The target was a DUF7668 domain-containing protein from Gammaproteobacteria, represented by a sequence that may cover a single domain: MSQNIVAVEDEHASHPIATDWRPMLAEVVERFVKGDFNLSNPVSGVLPVETDVARHNKDYVTSYGQPLASLSNEVWNSSCAQWMGTHWDIIIDLCTATDGISDLVLTGKVVNINGKAMFTVGLIYVP

The binder was a nanobody (VHH) with the starting sequence: QVQLQESGGGLVQAGGSLRLSCAASGGRISKYAVGWFRQAPGKEREFVAASTGSGGSTYYADSVRGRFTISRDNAKNTVYLEMNSLKPEDTAVYYCAATRFLLSSNPTPSEFNFWGQGTQVTVSS

Predicted complex (target, then binder):
């Protein structure tokens, strides 16, 4: 049974990723699973991916050697958001076909603009 | 959810050494910043040492700098605290804790989301 998690502006501790953000974040990952690291067709609430970021993410996942897989529901138990004063930094645990939840993460930022969360795609890497 | 288990505590004479272990399960410790905290009777938990998951940055409280060393073995999913030149004032329950975001070089307990049960260290004079 899932809980409704709201975004928390807490400078002192991280919190789970807001439930309302999860559909757009999962869609971004679905695009990456299909090899579209540029988000060639826009995703609602997601800013265009910077060219250098898309290139890095494609190259990193390719060199990692395991294909990305769709996010399982379990990733939300360990993925998190940290309020930074003006935005949230987020970490999303990624899945691969081989490992399920892997040691790969997707980072990024969420800014709340007039009640709407806007996501900027960050880097994929092993921390 | 990551789960943490401390071990290696005990009784040691002043000037002696101990190594504490923090074994992780249910998650990969390499994805977390890990901190060691300690609590003496009647006192608040205080920061001892921390290690980031990437980049290898380490931080120490002034009271332990030069005597304690934090290290990792990601293959064993374990973080260590090597304690040398122990003093009676080091006597405390030692806890390991984990978070995805380490916000400062002198973090507080509230910044950590996951905690072990603690292991007692007693330093006799």
């Amino acid at each position: 049974m899932s809980q409704n998690i709201v975004a928390v502006e807490d400078e002192h501790a991280s919190h789970p990723i807001a439930t309302d953000w999860r559909p757009m974040l999962a869609e971004v990952v679905e695009r990456f699973v299909k090899g579209d690291f540029n988000l060639s067709n826009p995703v609602s609430g997601v800013l265009p991916v910077e060219t250098d970021v898309a290139r890095h993410n494609k190259d990193y996942v390719t060199s990692y050697g395991q294909p990305l897989a769709s996010l399982s529901n379990e990733v939300w138990n360990s993925s998190c958001a940290q309020w930074m004063g003006t935005h949230w930094d987020i970490i999303i645990d990624l899945c691969t076909a081989t490992d399920g939840i892997s040691d790969l993460v997707l980072t990024g930022k969420v800014v709340n603009i007039n009640g709407k969360a806007m996501f900027t795609v960050g880097l994929i890497y092993v921390p | 959810q990551v789960q943490l288990q401390e071990s290696g505590g005990g009784l040691v004479q002043a000037g002696g050494s101990l190594r504490l272990s923090c074994a992780a399960s249910g998650g990969r410790i390499s994805k977390y910043a890990v901190g060691w905290f300690r609590q003496a009777p009647g006192k608040e938990r205080e920061f001892v040492a921390a290690s980031t998951g990437s980049g290898g940055s380490t931080y120490y409280a002034d009271s332990v700098r030069g005597r304690f060393t934090i290290s990792r073995d990601n293959a064993k999913n374990t973080v260590y605290l090597e304690m040398n030149s122990l003093k009676p004032e080091d006597t405390a329950v030692y806890y390991c804790a984990a978070t995805r975001f380490l916000l400062s070089s002198n973090p507080t307990p509230s910044e950590f989301n996951f905690w072990g049960q603690g292991t007692q260290v007693t330093v006799s004079s």

The site comprised target residues 77–84, strand residues 89–93, the stretch from I101 to V105, and loops at H12–S14 and V126–P127. All structures were models, and the effect of each substitution on binding was computed rather than measured. Each round altered the parent sequence, meaning the best design so far, and was compared with it.

## Round 1: G53A

The CDR2 substitution G53A made predicted binding stronger and was carried forward. Glycine had no persistent contact with the target, whereas alanine grazed target P127. The added methyl group may have filled a little space or restrained the loop.

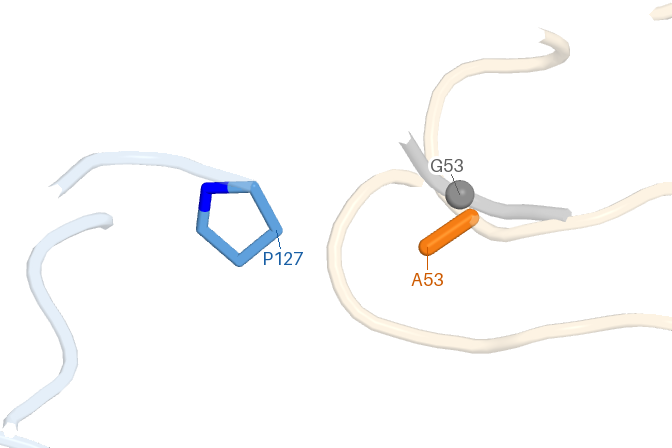
G53A beside target P127, with the old side chain in gray, the new one in orange and target residues in blue. Here and below, any dashes link polar atoms that lie close in one sampled model; the discussion ignores those that don't recur across predictions.

## Round 2: F101E

F101E, in CDR3, was expected to reduce affinity greatly. The phenylalanine had packed against target S14, C80, Q82, D89, I90 and I91, but the variant could not be placed reliably. Glutamate probably suited this patch poorly, bringing a negative charge to nonpolar residues and to the acidic D89.

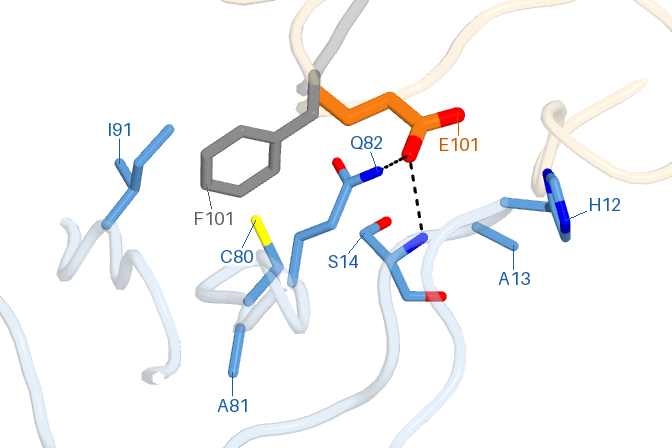
F101E with target S14, C80, Q82 and I91.

## Round 3: R100K

With R100K in CDR3, predicted binding was weaker. Like arginine, lysine hydrogen-bonded to the target S78 backbone, lay against C80 and I91, and formed a salt bridge with D93. Elsewhere, binder F101 gained packing with target A81, and binder R28 lost its packing with target D103. Arginine's broad guanidinium group may have made the shared contacts with better geometry.

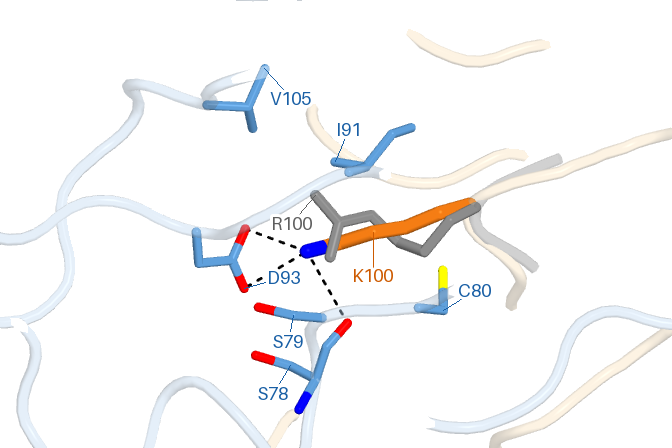
R100K with target S78, C80, I91 and D93.

## Round 4: E111S

The CDR3 substitution E111S weakened predicted binding. Glutamate had only brushed target H12, while serine formed a hydrogen bond to its backbone. However, packing was lost between binder R28 and target D103, and between binder L103 and target H12, which may have outweighed the new bond.

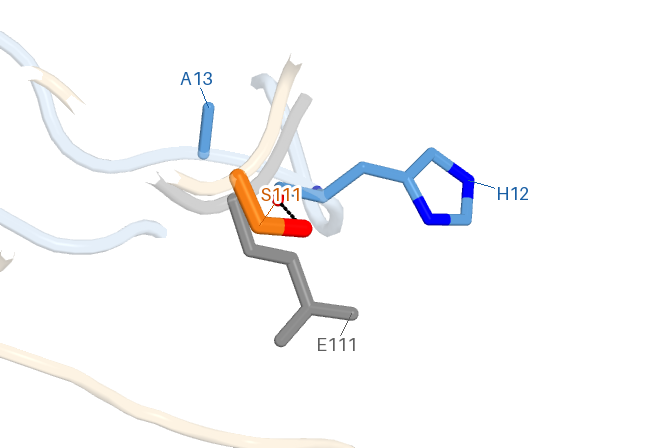
E111S beside target H12 and A13.

## Round 5: S110V

S110V, also in CDR3, was expected to reduce affinity. Serine and valine both made marginal contact with target H12 and A13, and binder F101 gained packing against target A81. These contacts did not explain the decline.

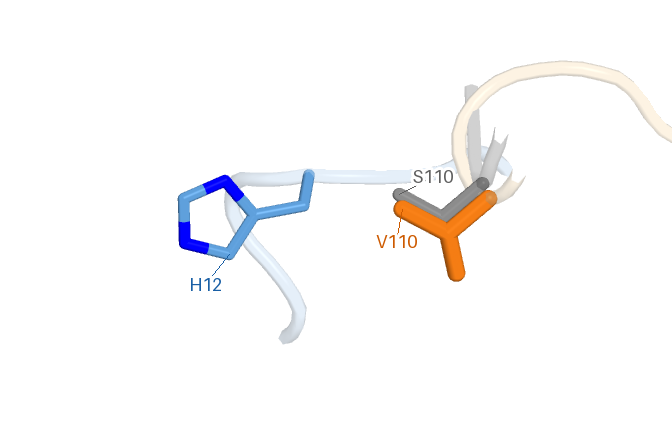
S110V beside target H12.

## Round 6: S30L

S30L, in CDR1, was expected to enhance affinity and joined G53A in the parent sequence. Serine had scarcely reached target P127, whereas leucine packed against target D103, and binder R28 ceased to do so. The larger nonpolar side chain plausibly covered this edge of the site more effectively.

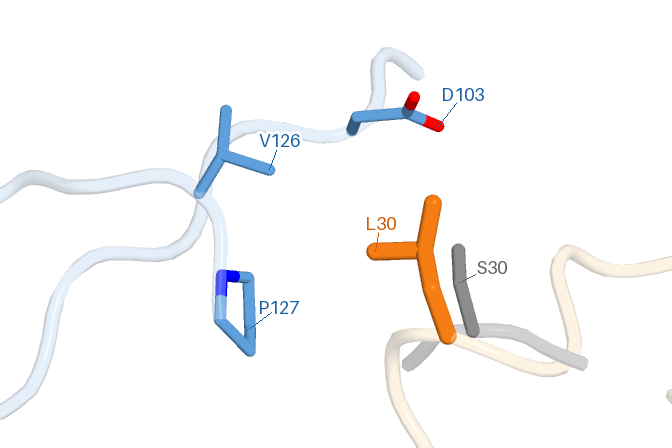
S30L with target D103, V126 and P127.

## Round 7: L103T

The CDR3 substitution L103T left predicted binding about the same and was not retained. Leucine had rested against target H12 and Q82, while threonine kept only a light contact with Q82. That packing therefore seemed to contribute little.

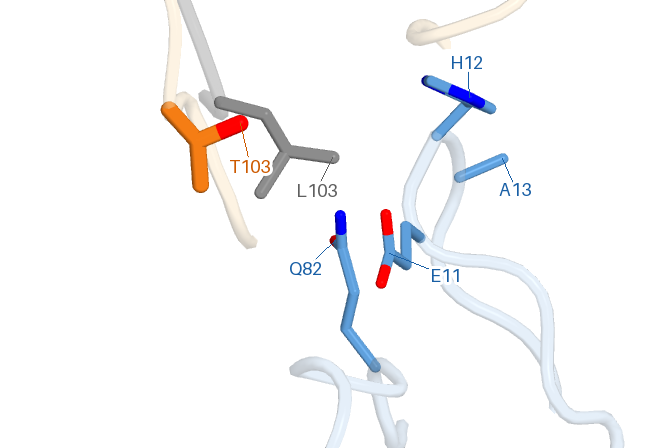
L103T with target E11, H12, A13 and Q82.

## Round 8: N113L

N113L, in CDR3, had little effect on expected affinity, so the parent sequence stood. Leucine replaced asparagine's hydrogen bonding to target S14, including its backbone, with a glancing contact. Such bonds can be worth little when water could satisfy the same groups.

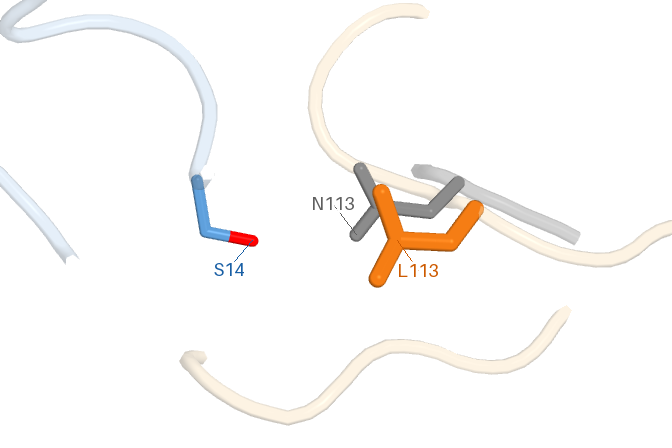
N113L beside target S14.

## Round 9: R100T

After R100T, predicted binding was far weaker, and no dependable pose emerged. Threonine is short and uncharged, so it presumably could neither replace the salt bridge to target D93 nor span the arginine's contacts with S78, C80 and I91.

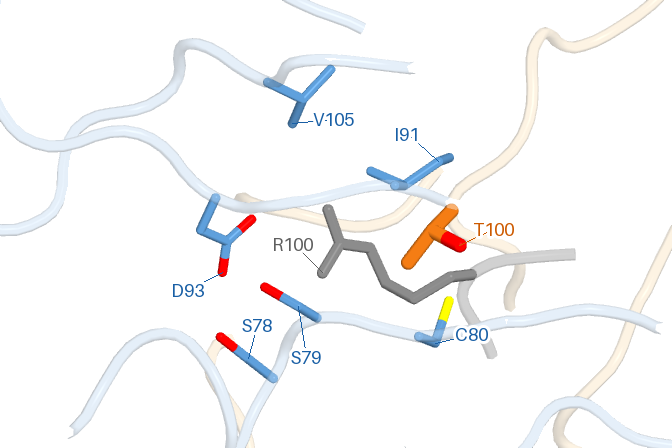
R100T with target S78, C80, I91 and D93.

## Round 10: Y32M

Y32M, in CDR1, was expected to reduce affinity sharply. Tyrosine had only skimmed target S78, and methionine made no lasting contact. So small a change at the interface did not account for the result, although the aromatic ring may have supported the nanobody's own loops.

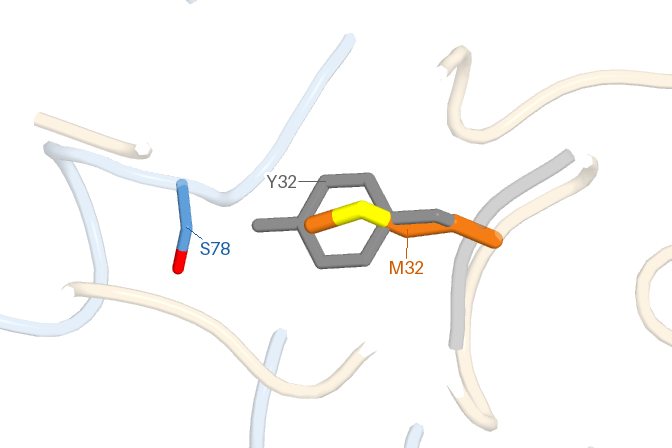
Y32M beside target S78.

## Round 11: F101H

F101H made predicted binding much weaker. Phenylalanine had been seated against target C80, Q82, D89, I90 and I91, whereas the placement of the histidine variant was uncertain. Together with F101E, this suggested that the patch favored a large hydrophobic group, for which a smaller, more polar ring was insufficient.

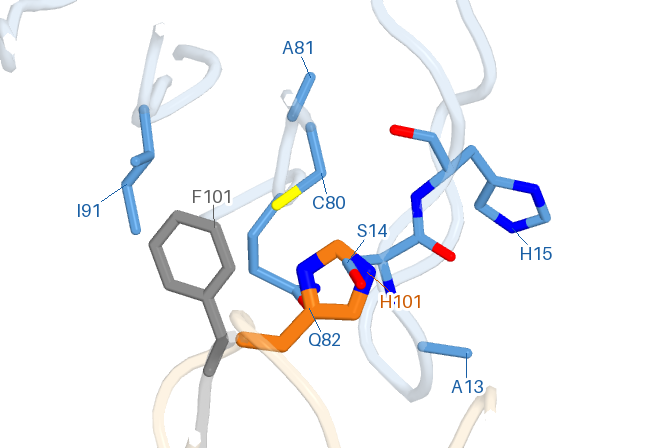
F101H, laid onto the earlier design's pose, with target S14, C80, Q82 and I91.

## Round 12: L30P

With L30P, predicted binding was weaker, and leucine was kept. Proline gave up the packing against target D103 and just reached P127, much as the original serine had. This supported a role for leucine's reach, though proline may also have constrained the CDR1 backbone.

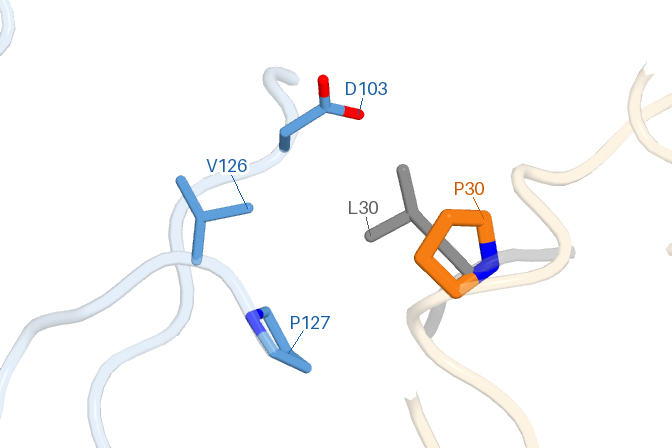
L30P with target D103, V126 and P127.

## Round 13: T99Y

The CDR3 substitution T99Y was expected to reduce affinity substantially. Threonine had lightly touched target S14. Tyrosine formed a hydrogen bond to target Q82, but binder L103 lost its packing against target H12 and Q82. Since L103T had shed that packing at little cost, broader crowding of the loop by the bulky ring seemed the likelier cause.

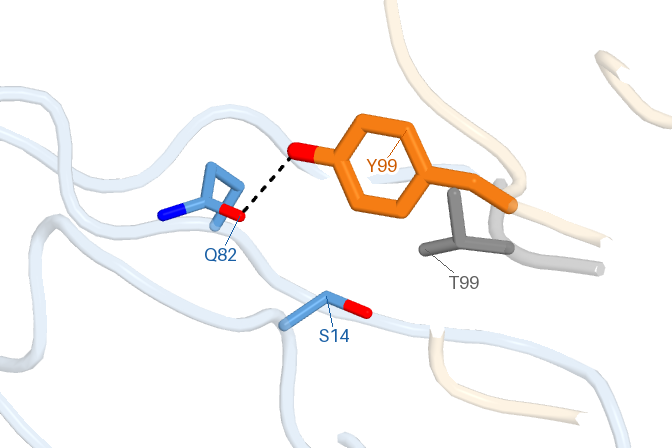
T99Y with target S14 and Q82.

## Round 14: K31H

K31H, in CDR1, left predicted binding far weaker. Lysine had formed a salt bridge with target D93, hydrogen-bonded to the S102 backbone, and packed against D103 and P127. The variant had no trustworthy pose, probably because histidine, being shorter and mostly neutral, could not serve this acidic region.

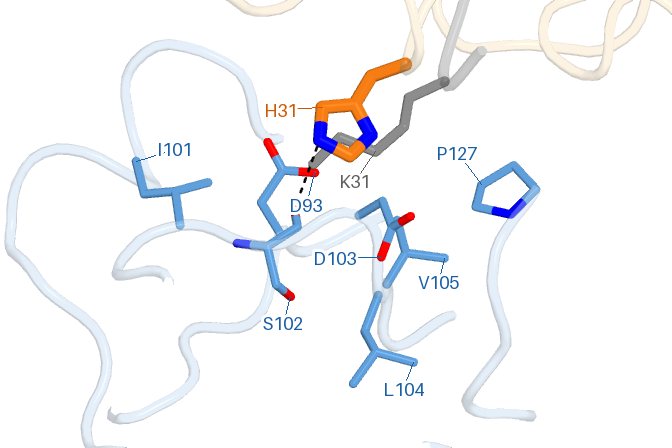
K31H with target D93, S102, D103 and P127.

## Round 15: R100K

R100K, now made in a parent sequence containing L30, was expected to reduce affinity greatly. Arginine still engaged target S78, C80, I91 and D93, but this time the lysine variant could not be positioned with confidence. The contacts did not show why the penalty exceeded that in round 3, but both results implied that positive charge alone was not enough.

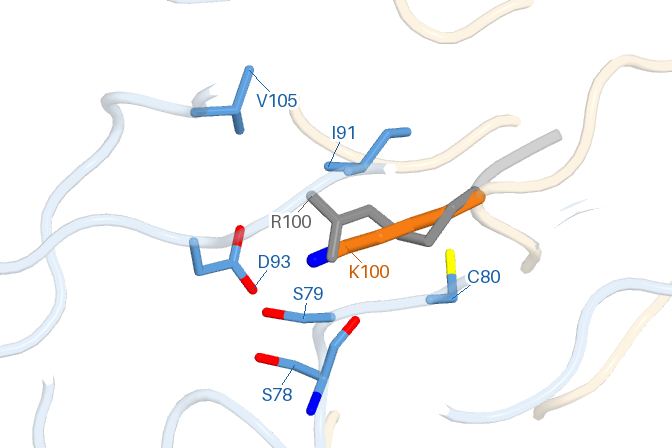
R100K, laid onto the earlier design's pose, with target S78, C80, I91 and D93.

## Round 16: E111R

E111R left predicted binding essentially unchanged and was not adopted. Glutamate had grazed target H12 and A13, whereas arginine packed against H12 and hydrogen-bonded to Q82 and the E11 backbone. Binder L103 exchanged its packing with target H12 for M84. The cost of ordering a long, flexible side chain may have offset the added contacts.

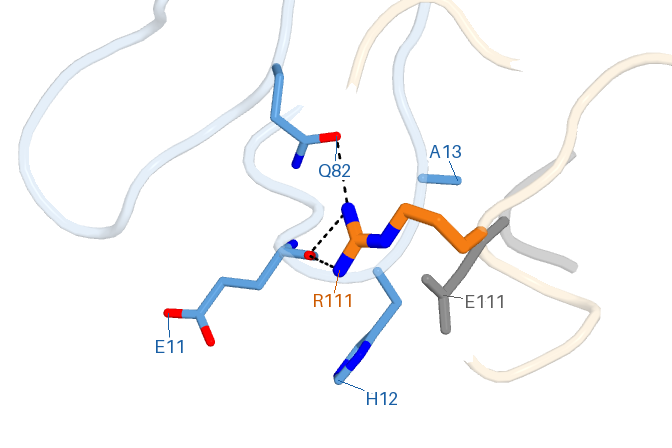
E111R with target E11, H12, A13 and Q82.

## Round 17: E111N

E111N gave stronger predicted binding and entered the parent sequence. Asparagine replaced glutamate's faint contacts at target H12 and A13 with a hydrogen bond to the H12 backbone, and binder L103 again traded target H12 for M84. Neither feature alone explained the gain, because serine had also made the bond and arginine had also brought the M84 contact. Asparagine may have benefited from combining the two in a compact side chain.

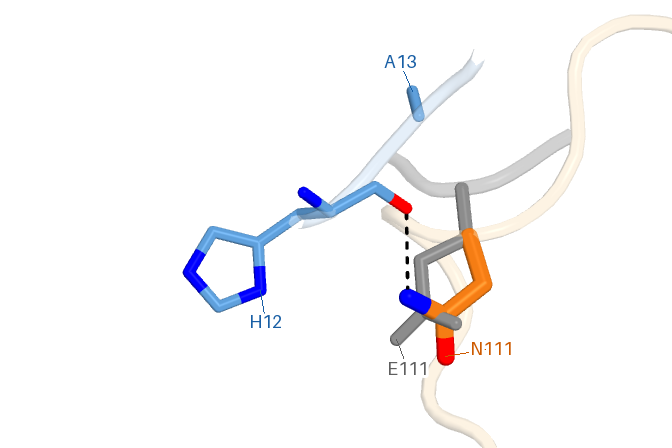
E111N beside target H12 and A13.

## Round 18: T99G

After T99G, expected affinity was about the same, and threonine was retained. Glycine lost the slight contact with target S14, while binder F101 gained packing there. Set beside T99Y, this suggested that position 99 could do without a side chain but had little room for a large one.

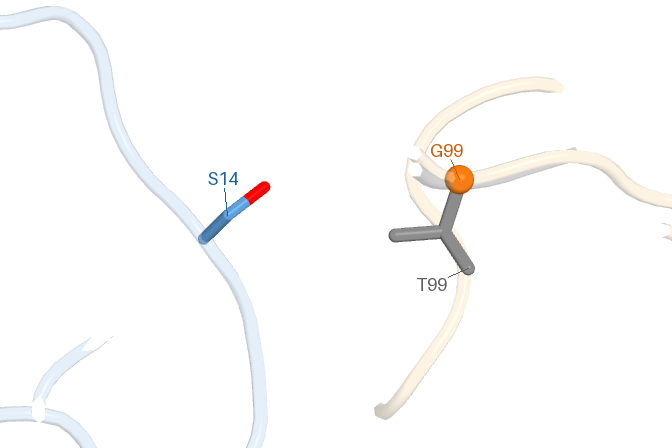
T99G beside target S14.

## The final design and the target's preferences

The best design came from round 17 and combined S30L, G53A and E111N. Its predicted binding was far stronger than that of the starting nanobody, and its interface was modelled with confidence.

Final sequence: QVQLQESGGGLVQAGGSLRLSCAASGGRILKYAVGWFRQAPGKEREFVAASTASGGSTYYADSVRGRFTISRDNAKNTVYLEMNSLKPEDTAVYYCAATRFLLSSNPTPSNFNFWGQGTQVTVSS

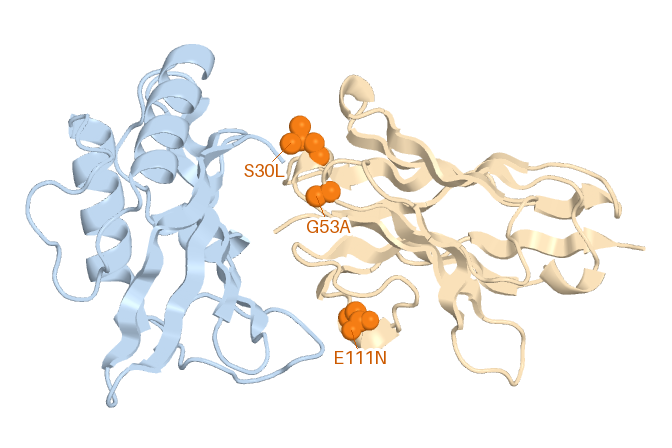
The final complex, with the target in pale blue, the binder in pale orange and the side chains that differ from the start as orange spheres.

The predictions favored an interface built on binder K31, R100 and F101. Lysine at 31 and arginine at 100 supplied long, positive side chains that paired with target D93 and reached the backbone at S102 and S78, respectively. Phenylalanine at 101 supplied a hydrophobic ring for the strand surface around target C80 and I91. Tyrosine was also preferred to methionine at binder position 32, despite its minimal contact.

Around this core, the predictions favored leucine at 30 against target D103, alanine at 53 near target P127, and asparagine at 111 bonded to the target H12 backbone. Binder positions 103 and 113 each tolerated the one alternative tried. They disfavored shorter side chains at 31 or 100, even lysine at the latter, as well as polar or acidic replacements at 101, a bulky ring at 99, proline at 30, valine at 110 and serine at 111. An added hydrogen bond was not in itself a reliable sign of stronger predicted binding.